Mutating a nanobody against a Sphingomonas toxin

The target was a toxin from an unclassified Sphingomonas: MSLELKFAKRAEDDLQQIWRYSAIEWGVEQADAYITGMRARCMLLCDNPALGPERFYGRRALRRWPAGSHILYYRIEGRRVRVVRILHSAMDPRRHLS

The starting nanobody, numbered sequentially like the target, was: QVQLVESGGGLVQSGDSLRLSCTASGRDFSSFAMGWYRQAPGKRRELVADISSTGSTVYADSVKGRFTISRDNTKDTVYLQMNSLKPEDTAVYYCNARRLALYLDYWGKGTQVTVSS

This is the structural model for those sequences.
């Protein structure tokens, strides 16, 4: 049974920033395709929530899973997968997960 | 359930200014990223300017320094101030409201801007 997908407000902002950067650099069509691929990764996690290994960032426990050049940071909340942040794979998560 | 109505287009001469407005009807305007796009005949629709729900802006290189996007959440309106217009700016300009996390993507019908030399 697939879980529901939810984005935290900061993750919604992350999505918009990723789209904006992609649209300026490569055009709207490429940006849309990238976001579509990223959302497909989120749906995979809704089908298989434990795929991403759990890690601690301070006192926060989050799972992580790659999506393109980004990492989805999420947790399982009952029947939901909540994406908390979406950070570029080169970023230090400890500096950006507060 | 969001409708977008653009206004302010018209015929002007090179070097003139125009201000486009886009008024949203519906709810939750302040939660949307708003954007202006343009499409010239025979060309693909391109992003001109985008303003996030928190006010952060980006611009296409071709309009930086000449165009300014702004929003007024009390009037559910986004603006595009277009200064130093060039014939190359001739296009239909479209307003867009977007929330990517919710798959919400709304478009206006467009307003024509024509810049004569």
């Amino acid at each position: 049974m697939s879980l529901e997908l939810k984005f935290a407000k900061r993750a919604e902002d992350d999505l918009q920033q990723i789209w904006r950067y992609s649209a300026i650099e490569w055009g709207v069509e490429q940006a849309d395709a990238y976001i579509t691929g990223m959302r497909a990764r989120c749906m995979l996690l809704c089908d298989n929530p434990a795929l991403g290994p759990e890690r601690f960032y301070g006192r926060r426990a989050l799972r992580r899973w790659p999506a393109g050049s980004h990492i989805l940071y999420y947790r399982i909340e009952g029947r939901r997968v909540r994406v908390v942040r979406i950070l570029h794979s080169a970023m230090d998560p400890r500096r950006h997960l507060s | 359930q969001v409708q977008l109505v653009e206004s302010g287009g018209g015929l002007v001469q090179s070097g003139d200014s125009l201000r486009l407005s886009c008024t949203a009807s519906g709810r939750d305007f302040s939660s949307f990223a708003m954007g202006w796009y343009r499409q010239a005949p025979g060309k693909r629709r391109e992003l001109v300017a985008d303003i996030s729900s928190t006010g952060s802006t980006v611009y296409a290189d071709s309009v930086k320094g000449r165009f300014t996007i702004s929003r007024d959440n009390t009037k559910d309106t986004v603006y595009l101030q277009m200064n130093s217009l060039k014939p190359e700016d001739t296009a239909v300009y479209y307003c867009n409201a977007r929330r990517l996390a919710l798959y919400l993507d709304y478009w206006g019908k467009g307003t024509q801007v024509t810049v004569s030399s």

All structures and binding effects described here were predicted by computer rather than measured.

The first mutant combined D50Y, R98H and A101P, and the prediction placed it far below the starting design, the current lead. The nanobody's Asp50, in CDR2, had hydrogen-bonded to the toxin's Gln16 and formed a salt bridge with Arg20. In CDR3, Arg98 had paired with the toxin's Asp32 and rested on Trp19, while Ala101 had touched Phe7 and Glu12 and hydrogen-bonded through its backbone to Arg39. The mutant could not be placed reliably. Removing two charged partners may have hurt, but no single mutation could be blamed.

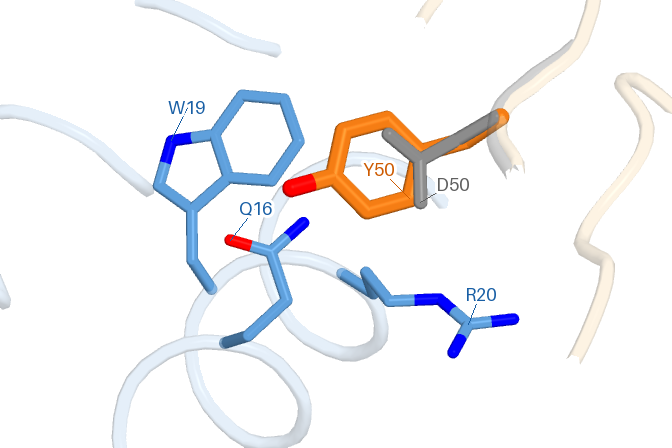
D50Y near the toxin's Gln16, Trp19 and Arg20, with the mutant overlaid on the earlier pose, the old side chain gray, the new one orange and toxin residues blue. The close-ups each come from a single predicted structure, whose polar contacts are dashed; the text follows the consensus of the predictions, so the two can differ.

V58N likely made the nanobody a looser binder than the current lead. Val58, in CDR2, had lain against the toxin's Arg20 and Ile24. The mutant's position was uncertain, but a polar amide would plausibly suit this greasy contact less well.

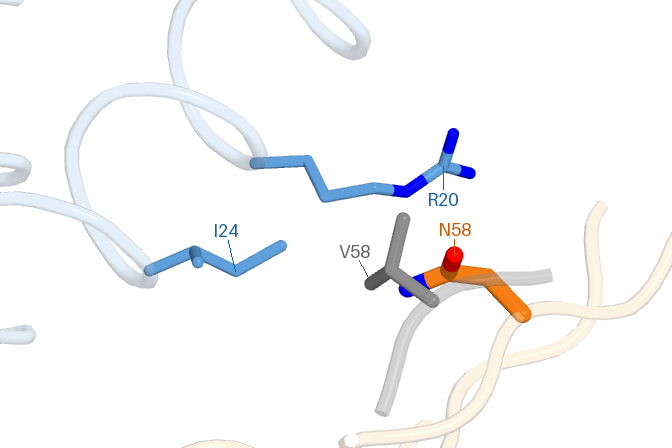
V58N beside the toxin's Arg20 and Ile24.

Together, Y59P, L100F and A101K made for a worse predicted binder. Tyr59 in CDR2 had only grazed the toxin's Ile24, whereas Leu100 in CDR3 had nestled against Leu15, Gln16 and Trp19. No dependable pose emerged, so crowding at the loop tip and a backbone distorted by proline both remained possible.

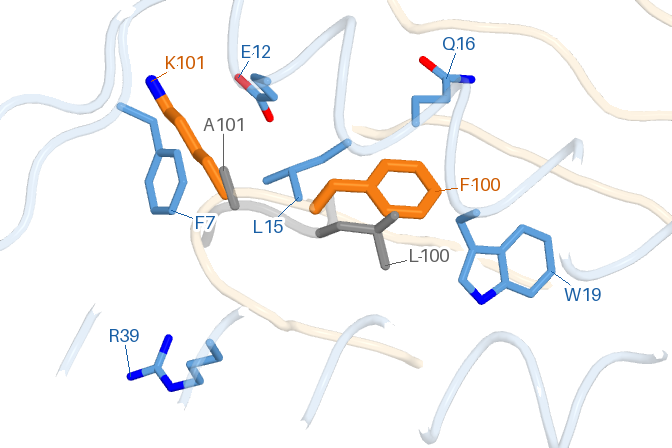
L100F and A101K among the toxin's Phe7, Glu12, Leu15, Gln16, Trp19 and Arg39.

The T57W mutant and the current lead were predicted to bind about equally. This CDR2 residue hydrogen-bonded to the toxin's Arg20 through its backbone both before and after, which probably explained why the side chain mattered little. The mutation was not kept.

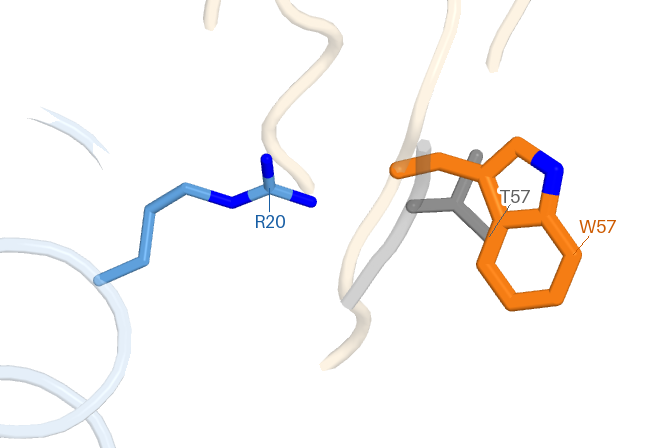
T57W near the toxin's Arg20.

With A101M in place, the nanobody underperformed the current lead in the model. No trustworthy pose was found, though the longer methionine may have fitted poorly where alanine had met the toxin's Phe7, Glu12 and Arg39.

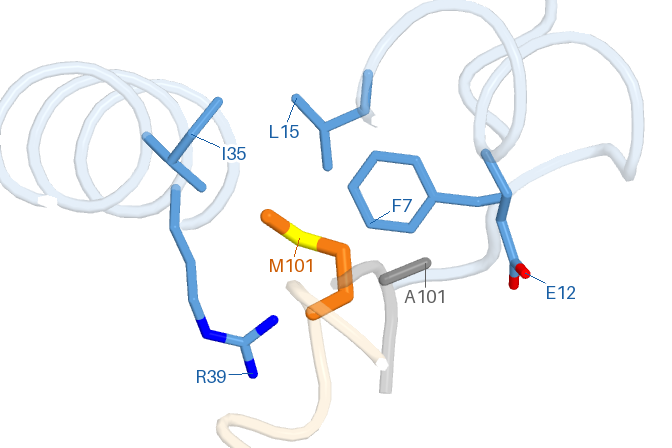
A101M with the toxin's Phe7, Glu12, Leu15, Ile35 and Arg39.

The A101W mutant, built from the same lead, was the weaker predicted binder. Tryptophan still touched the toxin's Phe7 and Glu12 and added a hydrogen bond to Glu12, but lost the backbone bond to Arg39. The nanobody's Thr57 also let go of Arg20, and its Arg98 of Asp32, suggesting that the bulky ring shifted the wider interface.

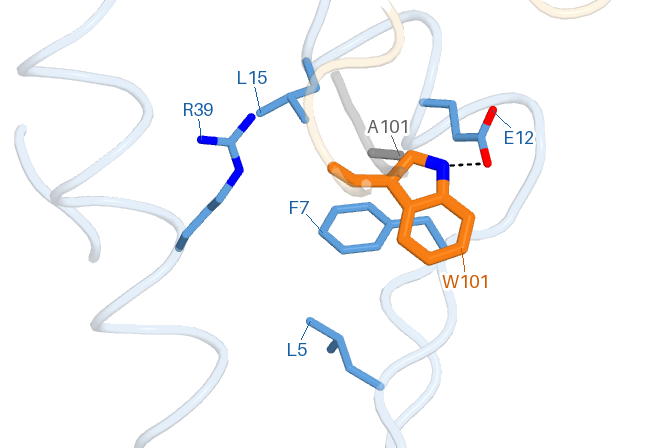
A101W with the toxin's Leu5, Phe7, Glu12, Leu15 and Arg39.

Modelling put the combination of R98Y, R99Y and L100S far below the current lead. These CDR3 mutations removed the arginines that had paired with the toxin's Asp32 and Glu12, along with the leucine that had covered Leu15 and Trp19. The mutant had no reliable pose, and the loss of charge could not be separated from the loss of hydrophobic contact.

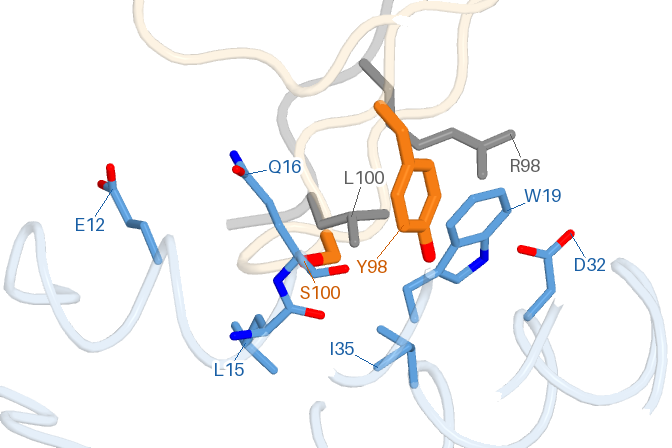
L100S and R98Y with the toxin's Glu12, Leu15, Gln16, Trp19, Asp32 and Ile35.

D50Y, S56Y and R98M together likely made a far looser binder. Asp50 and Ser56 in CDR2 had both held the toxin's Arg20, and Arg98 had paired with Asp32. The pose was again unresolved. Two bulky, neutral tyrosines may have been poor replacements around Arg20, although R98M could also have contributed.

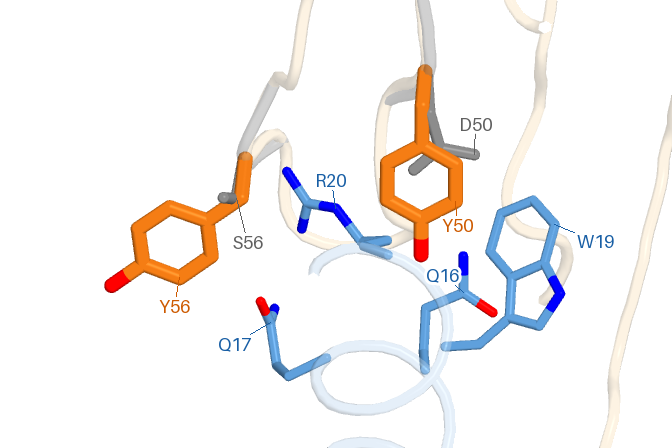
D50Y and S56Y, overlaid on the earlier pose, near the toxin's Gln16, Gln17, Trp19 and Arg20.

Against the toxin, D105H made for a better predicted binder and became the current lead. Asp105 in CDR3 had made no steady contact, whereas histidine settled against the toxin's Trp19. Adding a ring there, and removing a negative charge near Asp32, may both have helped. The nanobody's Arg98 traded its salt bridge with Asp32 for a backbone bond to Gln16, while Leu47 left Trp19 and Thr57 left Arg20, so those contacts appeared dispensable.

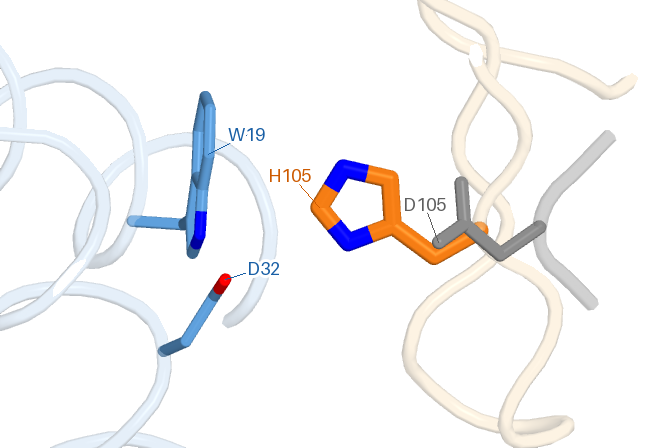
D105H beside the toxin's Trp19 and Asp32.

Set against this lead, the V58F mutant was expected to bind about the same and was not kept. Phenylalanine covered the toxin's Arg20 and Ile24 as valine had, consistent with a site that accepted hydrophobic side chains of either size. Elsewhere, the nanobody's Tyr103 gained contact with Thr36, while Ser56 and Arg98 lost backbone bonds to Arg20 and Gln16.

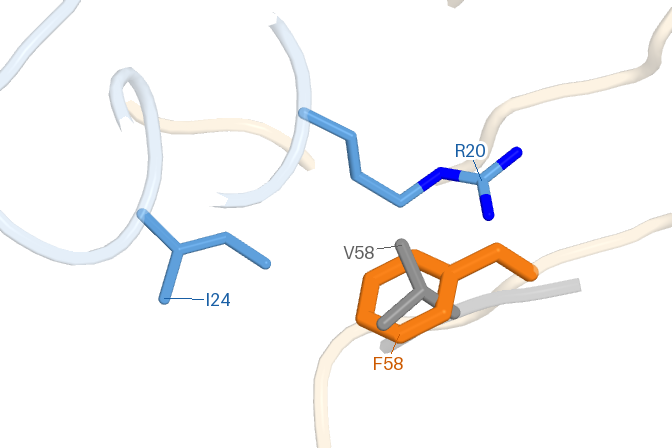
V58F beside the toxin's Arg20 and Ile24.

With A101F, the nanobody fell far short of the current lead in the prediction. Phenylalanine kept alanine's contacts with the toxin's Phe7, Glu12 and Arg39. Further off, the nanobody's Ser53, Leu100 and His105 reached Lys9, Ile35 and Asp32 respectively, while Ser56 lost its backbone bond to Arg20 and Val58 left Ile24. These exchanges did not explain so large a drop.

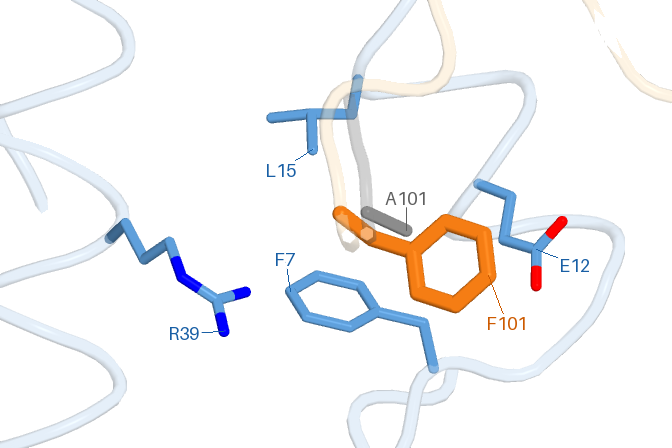
A101F with the toxin's Phe7, Glu12, Leu15 and Arg39.

The S56N mutant was built from the lead carrying D105H, and it was the stronger predicted binder. In that lead, Ser56 had held the toxin's Arg20 only through its backbone. Asparagine kept this bond and added one from its side chain, probably because its longer amide could reach the arginine. It became the current lead.

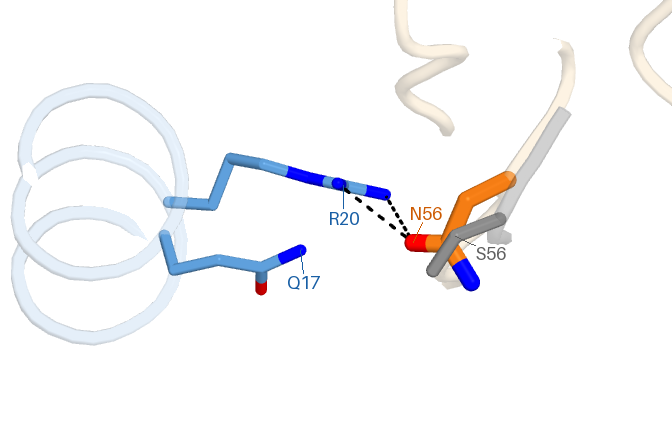
S56N near the toxin's Gln17 and Arg20.

The computation placed A101R far below the current lead. Arginine still touched the toxin's Phe7 and Glu12 and formed a salt bridge with Glu12, while the nanobody's His105 gained a hydrogen bond to Asp32. The contacts did not account for the result, though a long, charged side chain may have been costly to accommodate. An extra salt bridge was no guarantee of improvement.

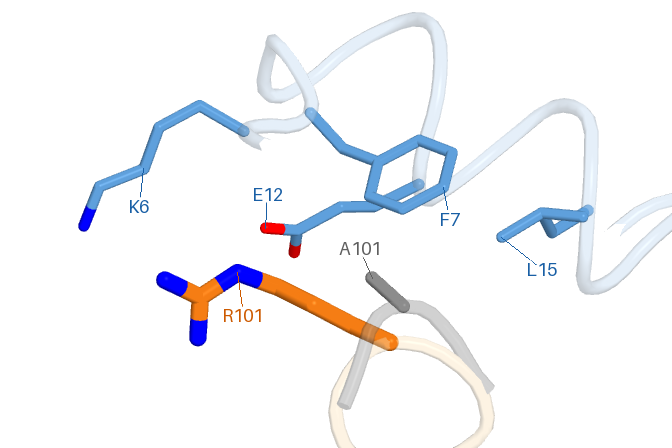
A101R with the toxin's Lys6, Phe7, Glu12 and Leu15.

R98L, Y103Q and H105Y, all in CDR3, likely made the nanobody a much looser binder. Leu98 stayed on the toxin's Trp19 but lost arginine's hydrogen bonds to Gln16. Gln103 hydrogen-bonded to Arg39, where tyrosine had bonded to Thr36, and Tyr105 only brushed Trp19 and Asp32. The nanobody's Asn56 also released Arg20, and its Trp107 left Val28. A weaker hold on Gln16 and Trp19 was one plausible cause among several.

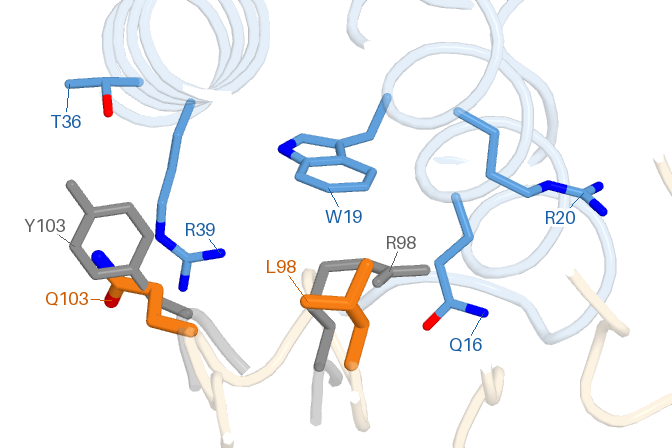
R98L and Y103Q with the toxin's Gln16, Trp19, Arg20, Thr36 and Arg39.

Combining A33H, D50Y and R98M made for a worse predicted binder. His33 in CDR1 pressed on the toxin's Gln16, which alanine had scarcely reached, and the nanobody's Leu100 gained a backbone bond there. However, Met98 touched Gln16 and Trp19 without arginine's hydrogen bonds, Tyr50 offered Arg20 a hydrogen bond in place of a salt bridge, and Asn56 let go of Arg20. The added contact apparently did not repay these polar losses.

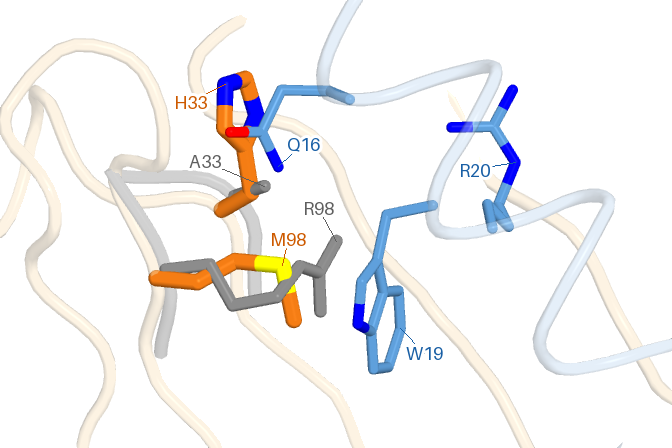
R98M and A33H with the toxin's Gln16, Trp19 and Arg20.

Compared with the current lead, the A101S mutant was expected to bind more weakly. Serine touched the toxin's Phe7 and Glu12 as alanine had, but its hydroxyl found no partner. The nanobody's His105 gained a bond to Asp32, and Asn56 lost both bonds to Arg20. Bulk was an unlikely cause here, but burying an unpaired polar group may have carried a cost.

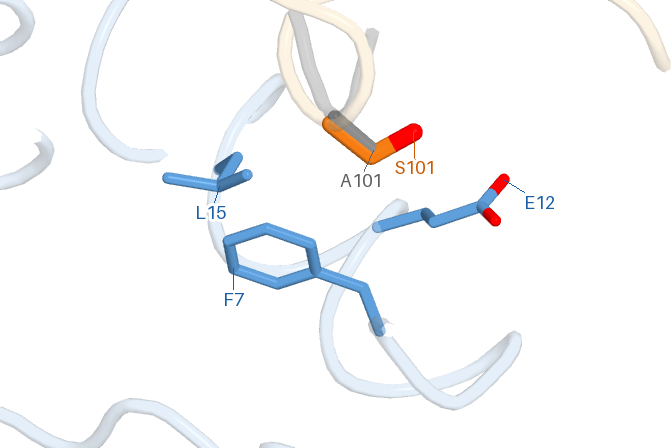
A101S with the toxin's Phe7, Glu12 and Leu15.

With V58F, A101S and Y103L in place, the nanobody outperformed the current lead in the model, and all three were kept. Phe58 covered the toxin's Arg20 and Ile24. Leu103 gave up tyrosine's bond to Thr36 but lay against Ile35 and Arg39. Ser101 stayed on Phe7, and this time hydrogen-bonded to Glu12 through its side chain and to Glu12 and Arg39 through its backbone. The nanobody's Ala33, Leu47 and Leu100 gained contacts with Gln16, Arg20 and Glu12 respectively, while Asn56 released Arg20. Since V58F alone had been neutral and A101S alone unfavorable, leucine may have let the loop settle where serine could bond, but Y103L was never tested by itself.

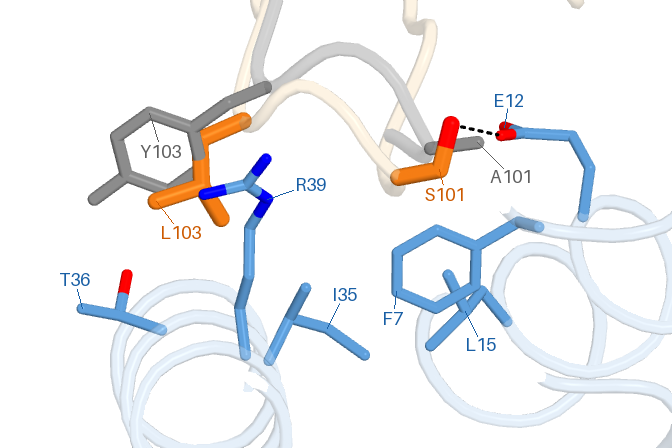
A101S and Y103L with the toxin's Phe7, Glu12, Leu15, Ile35, Thr36 and Arg39.

This mutant was the best design overall. It carried S56N, V58F, A101S, Y103L and D105H, had a confidently modelled interface, and was predicted to bind far better than the starting nanobody.

Its sequence was: QVQLVESGGGLVQSGDSLRLSCTASGRDFSSFAMGWYRQAPGKRRELVADISSTGNTFYADSVKGRFTISRDNTKDTVYLQMNSLKPEDTAVYYCNARRLSLLLHYWGKGTQVTVSS

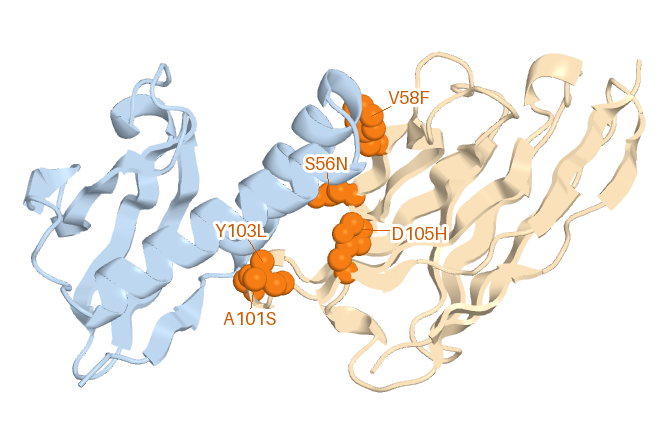
The final complex, with the toxin pale blue, the nanobody pale orange and side chains that differ from the start as orange spheres.

The predictions favored a binder that covered the toxin's helical face around Gln16, Trp19 and Arg20. The nanobody's Tyr37, Arg98, Leu100 and His105 surrounded Trp19, with Arg98 also bonding to Gln16 and His105 to Asp32. Histidine was preferred to aspartate at 105. Around the toxin's Arg20 and Ile24, the favored arrangement was an acidic Asp50 with hydrophobic residues at 47 and 58. Asn56 helped when introduced, although its bonds did not persist. Near the toxin's Phe7, Glu12, Ile35 and Arg39, the predictions favored a small residue at 101, either alanine or, alongside Phe58 and Leu103, a hydrogen-bonded serine.

The clearest things to avoid were large side chains at 101 and a polar asparagine at 58. Every mutant that replaced Asp50, Arg98 or Leu100 was also predicted to bind worse, but these changes always came with others, so keeping those residues was a sensible precaution rather than a demonstrated requirement.